The target is N-(5'-phosphoribosyl)anthranilate isomerase from Staphylococcaceae: MYIKCCGIQSKEALETCDMYHADAIGFIHYPKSRRHVTLTQLEELMATAISADSVAVLVNPTLSLIQDVLNTGIDVIQLHGDESVEYIKTIKQHINGIRLFKALPATEHIGQIIAAYKQCDIERFIIDTPSKQYGGTGQSFDWELLNQIHGDVDYLIAGGMTLNKIQTLNRKGYHNEGYDISSGIETDGQKDIQKIKTLLTTLKG

The starting binder is a nanobody of 115 residues: QLQLVESGGGLVQAGGSMRLSCAASRNVITNTMGWHRQAPGKQRELVAKIGVGETDYADSVKGRFTISRDNTKNTVYLQMNSLKVEDTAVYYCAAATGSGIFNYWGQGTQVTVSS

Predicted complex (target, then binder):
Amino acid sequence: MYIKCCGIQSKEALETCDMYHADAIGFIHYPKSRRHVTLTQLEELMATAISADSVAVLVNPTLSLIQDVLNTGIDVIQLHGDESVEYIKTIKQHINGIRLFKALPATEHIGQIIAAYKQCDIERFIIDTPSKQYGGTGQSFDWELLNQIHGDVDYLIAGGMTLNKIQTLNRKGYHNEGYDISSGIETDGQKDIQKIKTLLTTLKG
Amino acid sequence: QLQLVESGGGLVQAGGSMRLSCAASRNVITNTMGWHRQAPGKQRELVAKIGVGETDYADSVKGRFTISRDNTKNTVYLQMNSLKVEDTAVYYCAAATGSGIFNYWGQGTQVTVSS
């Protein structure tokens, strides 16, 4: 099971996620997010050696921004905006070997949207609750929409993920690779070390 | 090259309704599509946009206008209800590639709302 802990802003939270075997650790570089980290903060965080995939979450980034983020030592770029297939192809033409995740809204058209993006070399999809704000809302979507996603698609379920919801989804038997968690490991809007330990010990232990 | 062609504009009485259509020359399912308008002597403004699953509206049109898309026809719609004289403008269809900029534009269609 692939577990991504997203919205990490501190060295303590980063080290806890990695020590407890998160598969990916996400950092949000988007100034409108309350979880935003600057490029300077990202450089400082990437000075810590980790085994998990480091993932920077960007919204409608320019090629220049993508390169600046990769220069901090980030492994994976997660595209969380309105990036088209045409733009993703342009990114891959200019940045050889880039690893990409793509966040997509869970709507009635999710199957058709995924089919279109499969024309690109996307490593993983992040299926999240629709929102007019980029970066997710912390609320769950109608999980029956996941029936449109073919079993050969690598995707994580996001949108208000908690340990209880993850255990419920596991019993439903969707073909998801794993989960992307942000608010479900927080207390009062801050990453909660004990919630991170509990979640990862339960799911990875 | 993406081409966008608007239709459906014309003259309508205040309080009436009108639907604009935008035909795209190719598949735009992953593009953000938008409707913009420009009244005489004013700057072009975003009216509505629709991404792969999310919509957004200018405050002046919320509750009156609805953007939608039919990806099987490569067509975007703007349903305009409860029209006001201040809605009189040239309406443009636009498409973005995903860097936050609308790169493709139609020629525009005139909407005139009479009192």
């Amino acid at each position: 099971m692939y577990i991504k802990c997203c919205g990490i802003q501190s060295k303590e939270a980063l080290e806890t996620c990695d020590m407890y075997h998160a598969d990916a650790i996400g950092f949000i570089h988007y100034p409108k997010s309350r979880r935003h980290v600057t490029l300077t903060q990202l450089e400082e965080l990437m000075a810590t050696a980790i085994s998990a995939d480091s993932v920077a979450v960007l919204v409608n980034p320019t090629l220049s921004l993508i390169q600046d983020v990769l220069n901090t030592g980030i492994d994976v770029i997660q595209l969380h905006g309105d990036e088209s297939v045409e733009y993703i192809k342009t990114i891959k033409q200019h940045i050889n070997g880039i690893r990409l995740f793509k966040a997509l809204p869970a709507t009635e058209h999710i199957g058709q949207i995924i089919a279109a993006y499969k024309q690109c070399d996307i490593e993983r999809f992040i299926i999240d609750t629709p929102s007019k704000q980029y970066g997710g809302t912390g609320q769950s979507f109608d999980w029956e929409l996941l029936n449109q996603i073919h079993g050969d698609v690598d995707y994580l379920i996001a949108g208000g993920m908690t340990l209880n919801k993850i255990q419920t989804l596991n019993r439903k038997g969707y073909h998801n690779e794993g989960y992307d968690i942000s608010s479900g490991i927080e207390t009062d809007g801050q990453k909660d070390i004990q919630k991170i330990k509990t979640l990862l010990t339960t799911l990875k232990g | 090259q993406l081409q966008l062609v608007e239709s459906g504009g014309g003259l309508v009485q205040a309080g009436g309704s009108m639907r604009l259509s935008c035909a795209a020359s190719r598949n735009v399912i992953t593009n953000t599509m938008g409707w913009h308008r420009q009244a005489p002597g004013k700057q072009r403004e975003l009216v509505a946009k629709i991404g792969v699953g999310e919509t957004d509206y200018a405050d002046s049109v919320k509750g009156r206008f609805t953007i939608s898309r039919d990806n099987t026809k490569n067509t975007v719609y703007l349903q305009m209800n409860s029209l006001k004289v201040e809605d009189t403008a040239v309406y443009y269809c636009a498409a973005a590639t995903g860097s936050g900029i609308f790169n493709y534009w139609g020629q525009g269609t005139q909407v005139t709302v009479s009192s």

The site on the target includes a loop from His80 to Ser84, the helix that follows it, a strand from Lys102 to Pro105, a helical stretch from Gln112 to Tyr117, and loops around Asn60 and Tyr134. Both chains are numbered sequentially, without an antibody numbering scheme.

All structures and binding changes here come from computational prediction, not from laboratory measurement. Each step mutates the working design, meaning the best variant so far, and is compared with it.

## Step 1: V52A

What happens when V52A shortens a hydrophobic side chain in the binder's CDR2?

Result: The variant ranks lower, and Val52 stays. Neither it nor the starting design has a reliable placement on the target, so contacts cannot explain the difference.

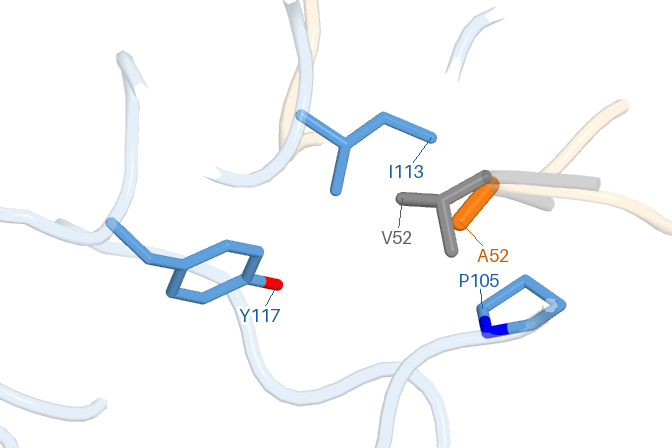
V52A is shown near target Pro105, Ile113 and Tyr117, with the old side chain gray, the new one orange and target residues blue. Only one of the repeated predictions is pictured each time, with dashes for its possible hydrogen bonds; a bond that most other predictions lack is treated as absent in the text.

## Step 2: T97W and G98H

How does the binder fare when T97W and G98H add two rings to CDR3?

Result: The pair scores below the working design and is dropped. The binding mode is uncertain before and after, and neither mutation can be blamed individually.

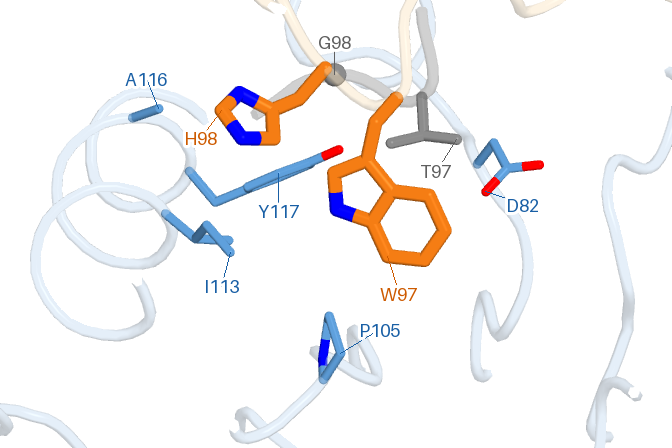
T97W and G98H are shown with target Asp82, Pro105, Ile113 and Tyr117, the old binder laid onto the new pose.

## Step 3: G98R

What does G98R do by placing a long, positively charged side chain in CDR3?

Result: The predicted effect is negative, so Gly98 remains. There is still no dependable model of the complex from which to read a cause.

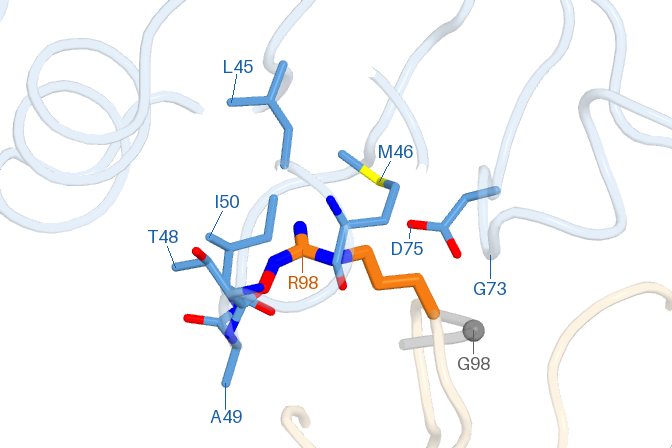
G98R is shown with target Leu45, Met46, Ile50 and Asp75, the old binder overlaid on the new pose.

## Step 4: S99P

How does S99P, a change from serine to proline in CDR3, affect the ranking?

Result: This variant ranks higher and becomes the working design. The previously unsettled binder now takes a defined position, with its Pro99 resting against target Asn60 and Tyr87. Proline restricts the backbone and offers a nonpolar surface suited to an aromatic neighbor, and either property may help.

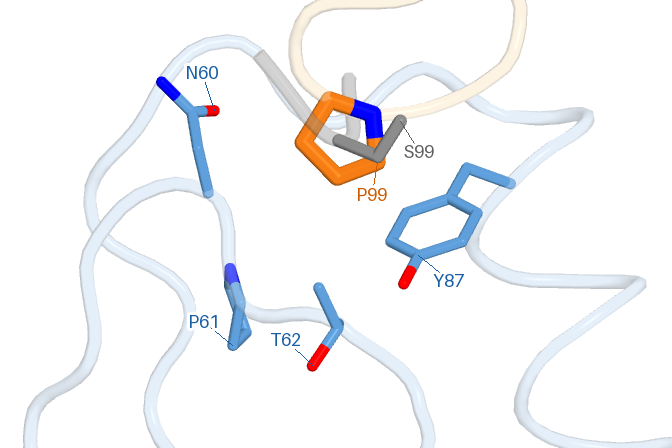
S99P is shown with target Asn60, Pro61, Thr62 and Tyr87.

## Step 5: T32H

What follows when T32H replaces a CDR1 threonine with histidine?

Result: The design ranks far lower, and Thr32 is kept. Binder Thr32 only grazes target Asp82, yet with histidine the complex is no longer reliably predicted. There may be too little room for a ring here.

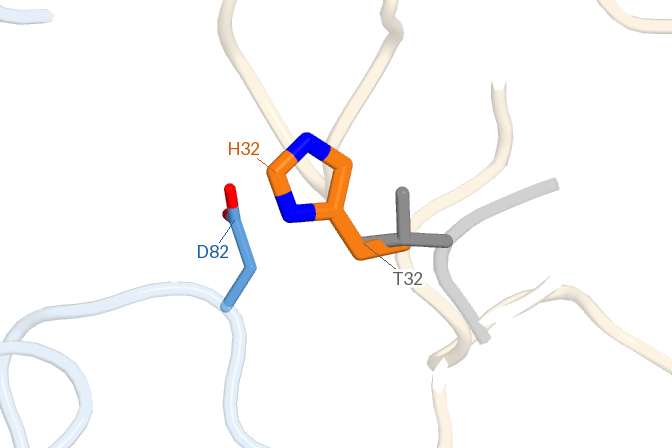
T32H is shown beside target Asp82.

## Step 6: E54S

What is the effect of E54S, which trades a CDR2 carboxylate for a hydroxyl?

Result: The predicted effect is positive, and E54S is carried forward. Binder Glu54 has no consistent partner, whereas Ser54 hydrogen-bonds to target Asp82. The backbones of binder Val52 and Gly53 also gain hydrogen bonds to that aspartate. Replacing a negative charge with a short donor plausibly lets the loop settle around the acidic side chain.

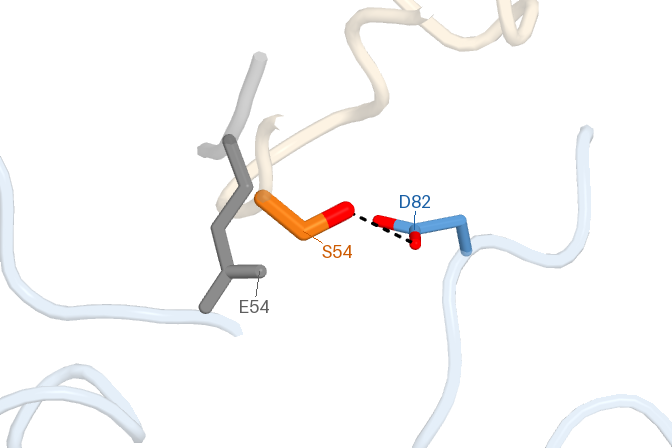
E54S is shown beside target Asp82.

## Step 7: T30V

Does it matter when T30V swaps a hydroxyl for a methyl group in CDR1?

Result: The variant scores far below the working design and is discarded. Binder Thr30 lies against target Ser84, Val85 and Tyr117 and hydrogen-bonds to the Val85 backbone. With valine, the binder has no trustworthy placement. Because the two side chains are nearly the same size, the missing hydrogen bond is the likely cause.

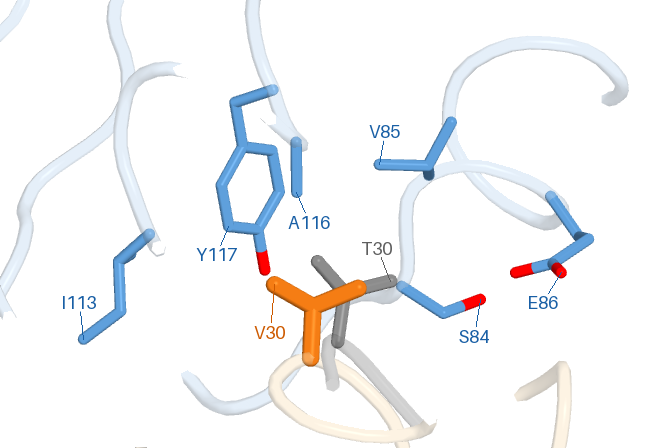
T30V is shown with target Ser84, Val85, Glu86 and Tyr117.

## Step 8: G51E

How does the design respond when G51E turns a CDR2 glycine into glutamate?

Result: The predicted effect is strongly negative, so Gly51 stays. Binder Gly51 just brushes target Asp82, and glutamate leaves the binding mode unresolved. Crowding, repulsion from the aspartate or lost backbone freedom could each contribute.

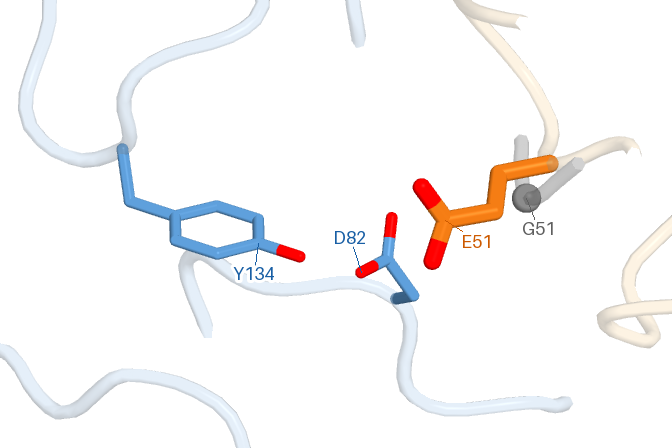
G51E is shown with target Asp82 and Tyr134.

## Step 9: T30V and V52I

What happens when T30V in CDR1 is paired with V52I in CDR2?

Result: The pair ranks far lower, and neither mutation is kept. In the working design, Thr30 bonds to the target's Val85 backbone, while binder Val52 sits against target Pro105, Ile113 and Tyr117 and bonds through its backbone to Asp82. The double mutant cannot be placed with confidence. T30V alone causes a large drop, so the effect of V52I remains unknown.

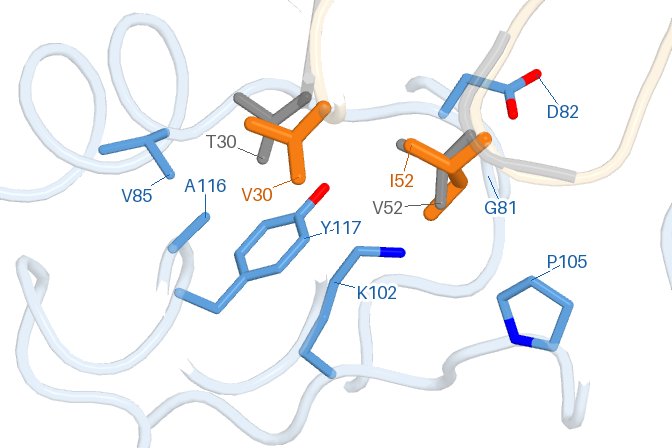
T30V and V52I are shown with target Asp82, Val85, Pro105 and Tyr117.

## Step 10: T97W

How does T97W fare as the only mutation, putting tryptophan in CDR3?

Result: It scores below the working design, which retains Thr97. Either binder residue makes a backbone hydrogen bond to target Ser84 and leans on Glu86. These unchanged contacts do not explain the decline.

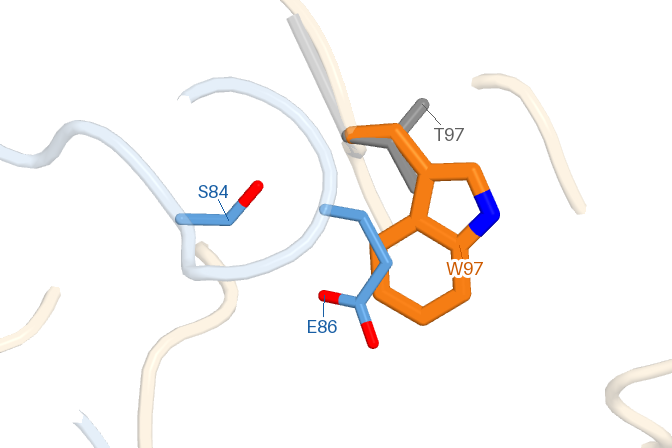
T97W is shown with target Ser84 and Glu86.

## Step 11: S54G

What comes of removing a CDR2 side chain with S54G?

Result: The design ranks lower, so Ser54 stays. Glycine loses the serine's hydrogen bond to target Asp82, and binder Val52 loses its backbone bond to the same residue. This suggests that serine contributes through its hydroxyl, beyond simply being small and uncharged.

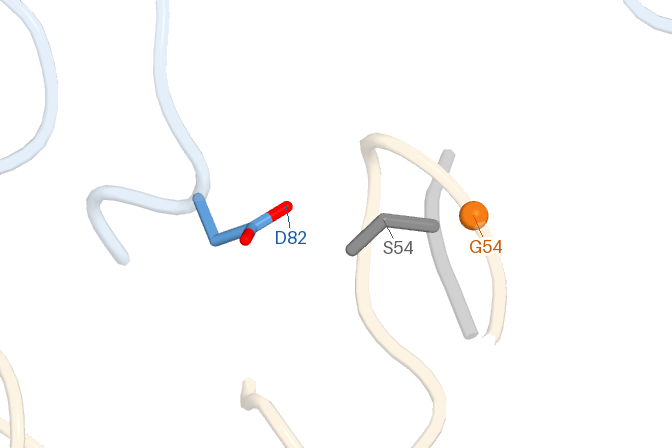
S54G is shown beside target Asp82.

## Step 12: G98E

Where does the design rank when G98E turns a CDR3 glycine into glutamate?

Result: It ranks higher, and G98E joins the working design. Binder Gly98 hardly reaches target Tyr87, while Glu98 packs against it, perhaps using its methylene groups. Added size may not be the whole explanation, since arginine here ranks lower in step 3, although in a binder with no settled position.

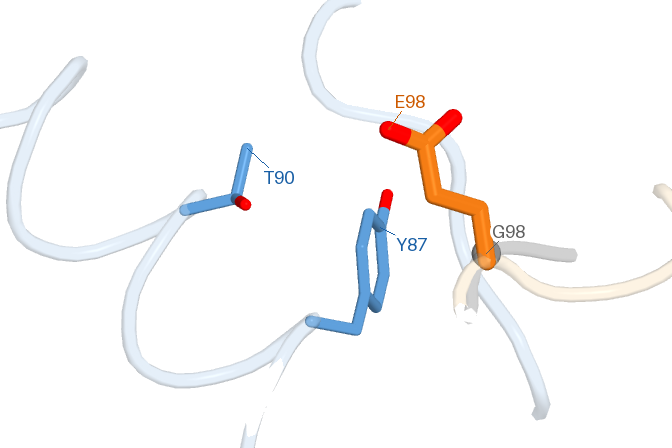
G98E is shown with target Tyr87 and Thr90.

## Step 13: P99I

What changes when P99I replaces the CDR3 proline with a branched hydrophobic residue?

Result: The predicted effect is about neutral, and Pro99 is retained. Binder Ile99 keeps the contacts with target Asn60 and Tyr87 and adds Glu83, but binder Glu98 loses its packing against that tyrosine. The gain and loss may cancel, and the proline ring appears not to be essential.

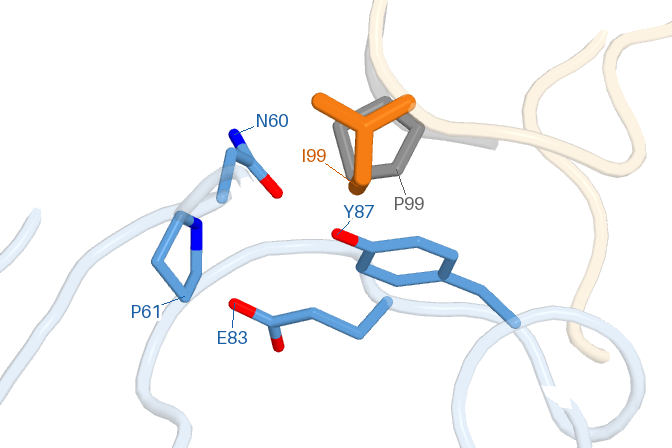
P99I is shown with target Asn60, Pro61, Glu83 and Tyr87.

## Step 14: G53N and T55I

What do G53N and T55I do together, adding an amide and a hydrophobic side chain to CDR2?

Result: The pair scores above the working design, and both are adopted. Binder Gly53 at this point only skims target Asp82, Pro105 and Ser131. Asn53 hydrogen-bonds to the backbones of target Gly81 and Ala103, bonds through its own backbone to Asp82, and rests against Tyr134. Binder Thr55 has no persistent contact, and Ile55 lightly touches target Lys132 and Gln133.

Nearby, binder Ser54 gains a backbone bond to target Asp82 and packing with Tyr134, while binder Val52 loses its packing with target Ile113. The richer hydrogen-bond network may explain the gain, but neither mutation is tested alone.

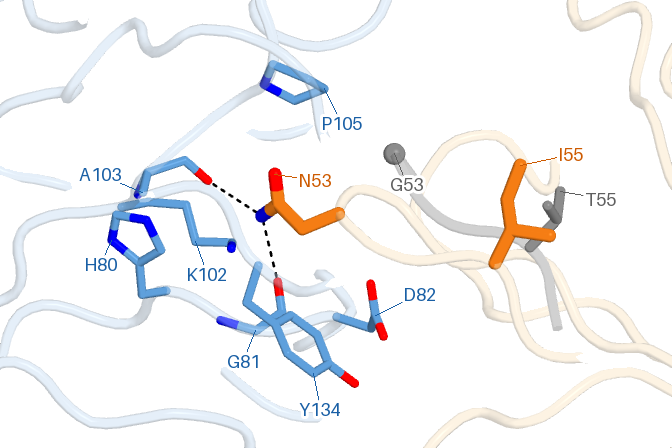
G53N and T55I are shown with target Gly81, Asp82, Ala103 and Tyr134.

## Step 15: T30Y

How does T30Y fare, giving this CDR1 position a hydroxyl on an aromatic ring?

Result: The predicted effect is negative, and Thr30 stays. Binder Tyr30 keeps the packing with target Val85 and Tyr117, adds Ser84, Glu86 and Ala116, and hydrogen-bonds to Glu86. However, it lacks threonine's bond to the Val85 backbone, and the broader contact apparently does not compensate.

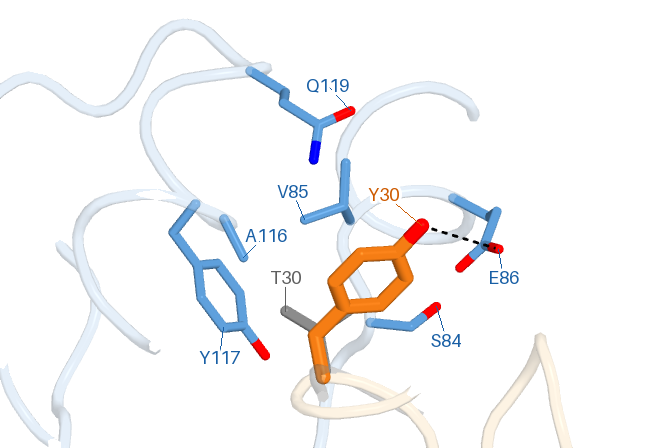
T30Y is shown with target Ser84, Val85, Glu86, Ala116 and Tyr117.

## What the predictions favor

The best design carries G53N, E54S, T55I, G98E and S99P, and ranks far higher than the start, with a confidently predicted interface: QLQLVESGGGLVQAGGSMRLSCAASRNVITNTMGWHRQAPGKQRELVAKIGVNSIDYADSVKGRFTISRDNTKNTVYLQMNSLKVEDTAVYYCAAATEPGIFNYWGQGTQVTVSS

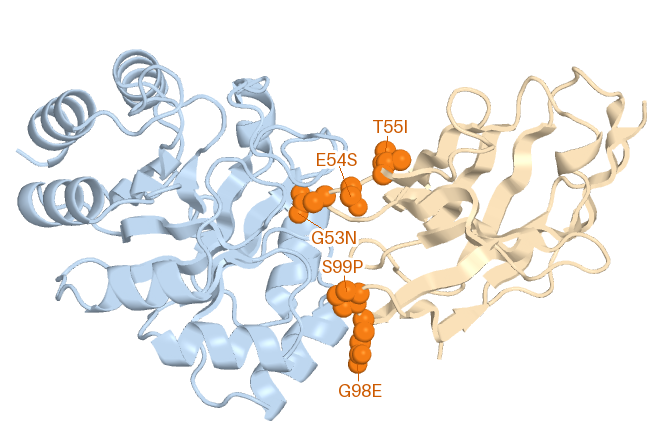
The whole final complex is shown with the target pale blue, the binder pale orange and the side chains that differ from the start as orange spheres.

In CDR2, the predictions favor hydrogen-bond donors around target Asp82, supplied by the backbone of binder residues 52 to 54 and the Ser54 hydroxyl. Binder Asn53, favored together with Ile55, also reaches the target backbone. Binder Val52 provides a hydrophobic surface for target Pro105 and Tyr117, and binder Asp56 bonds to target Gln133.

In CDR1, they favor threonine at position 30, whose short polar side chain suits the target's Val85 backbone. Binder Arg26 forms a salt bridge and Asn31 a hydrogen bond with target Glu86, while binder Ile29 meets target Gln112 and Ile113, though these positions are not varied.

In CDR3, they favor side chains that pack against target Tyr87: glutamate at 98 with proline at 99, where isoleucine does about as well. Binder Thr97 links the loop to target Ser84 and Glu86.

The binder substitutions most strongly disfavored are valine at 30, histidine at 32 and glutamate at 51, the latter two replacing small residues beside target Asp82. Tyrosine at 30, glutamate or glycine at 54 and tryptophan at 97 also rank lower, as do alanine at 52 and arginine at 98 in the starting background.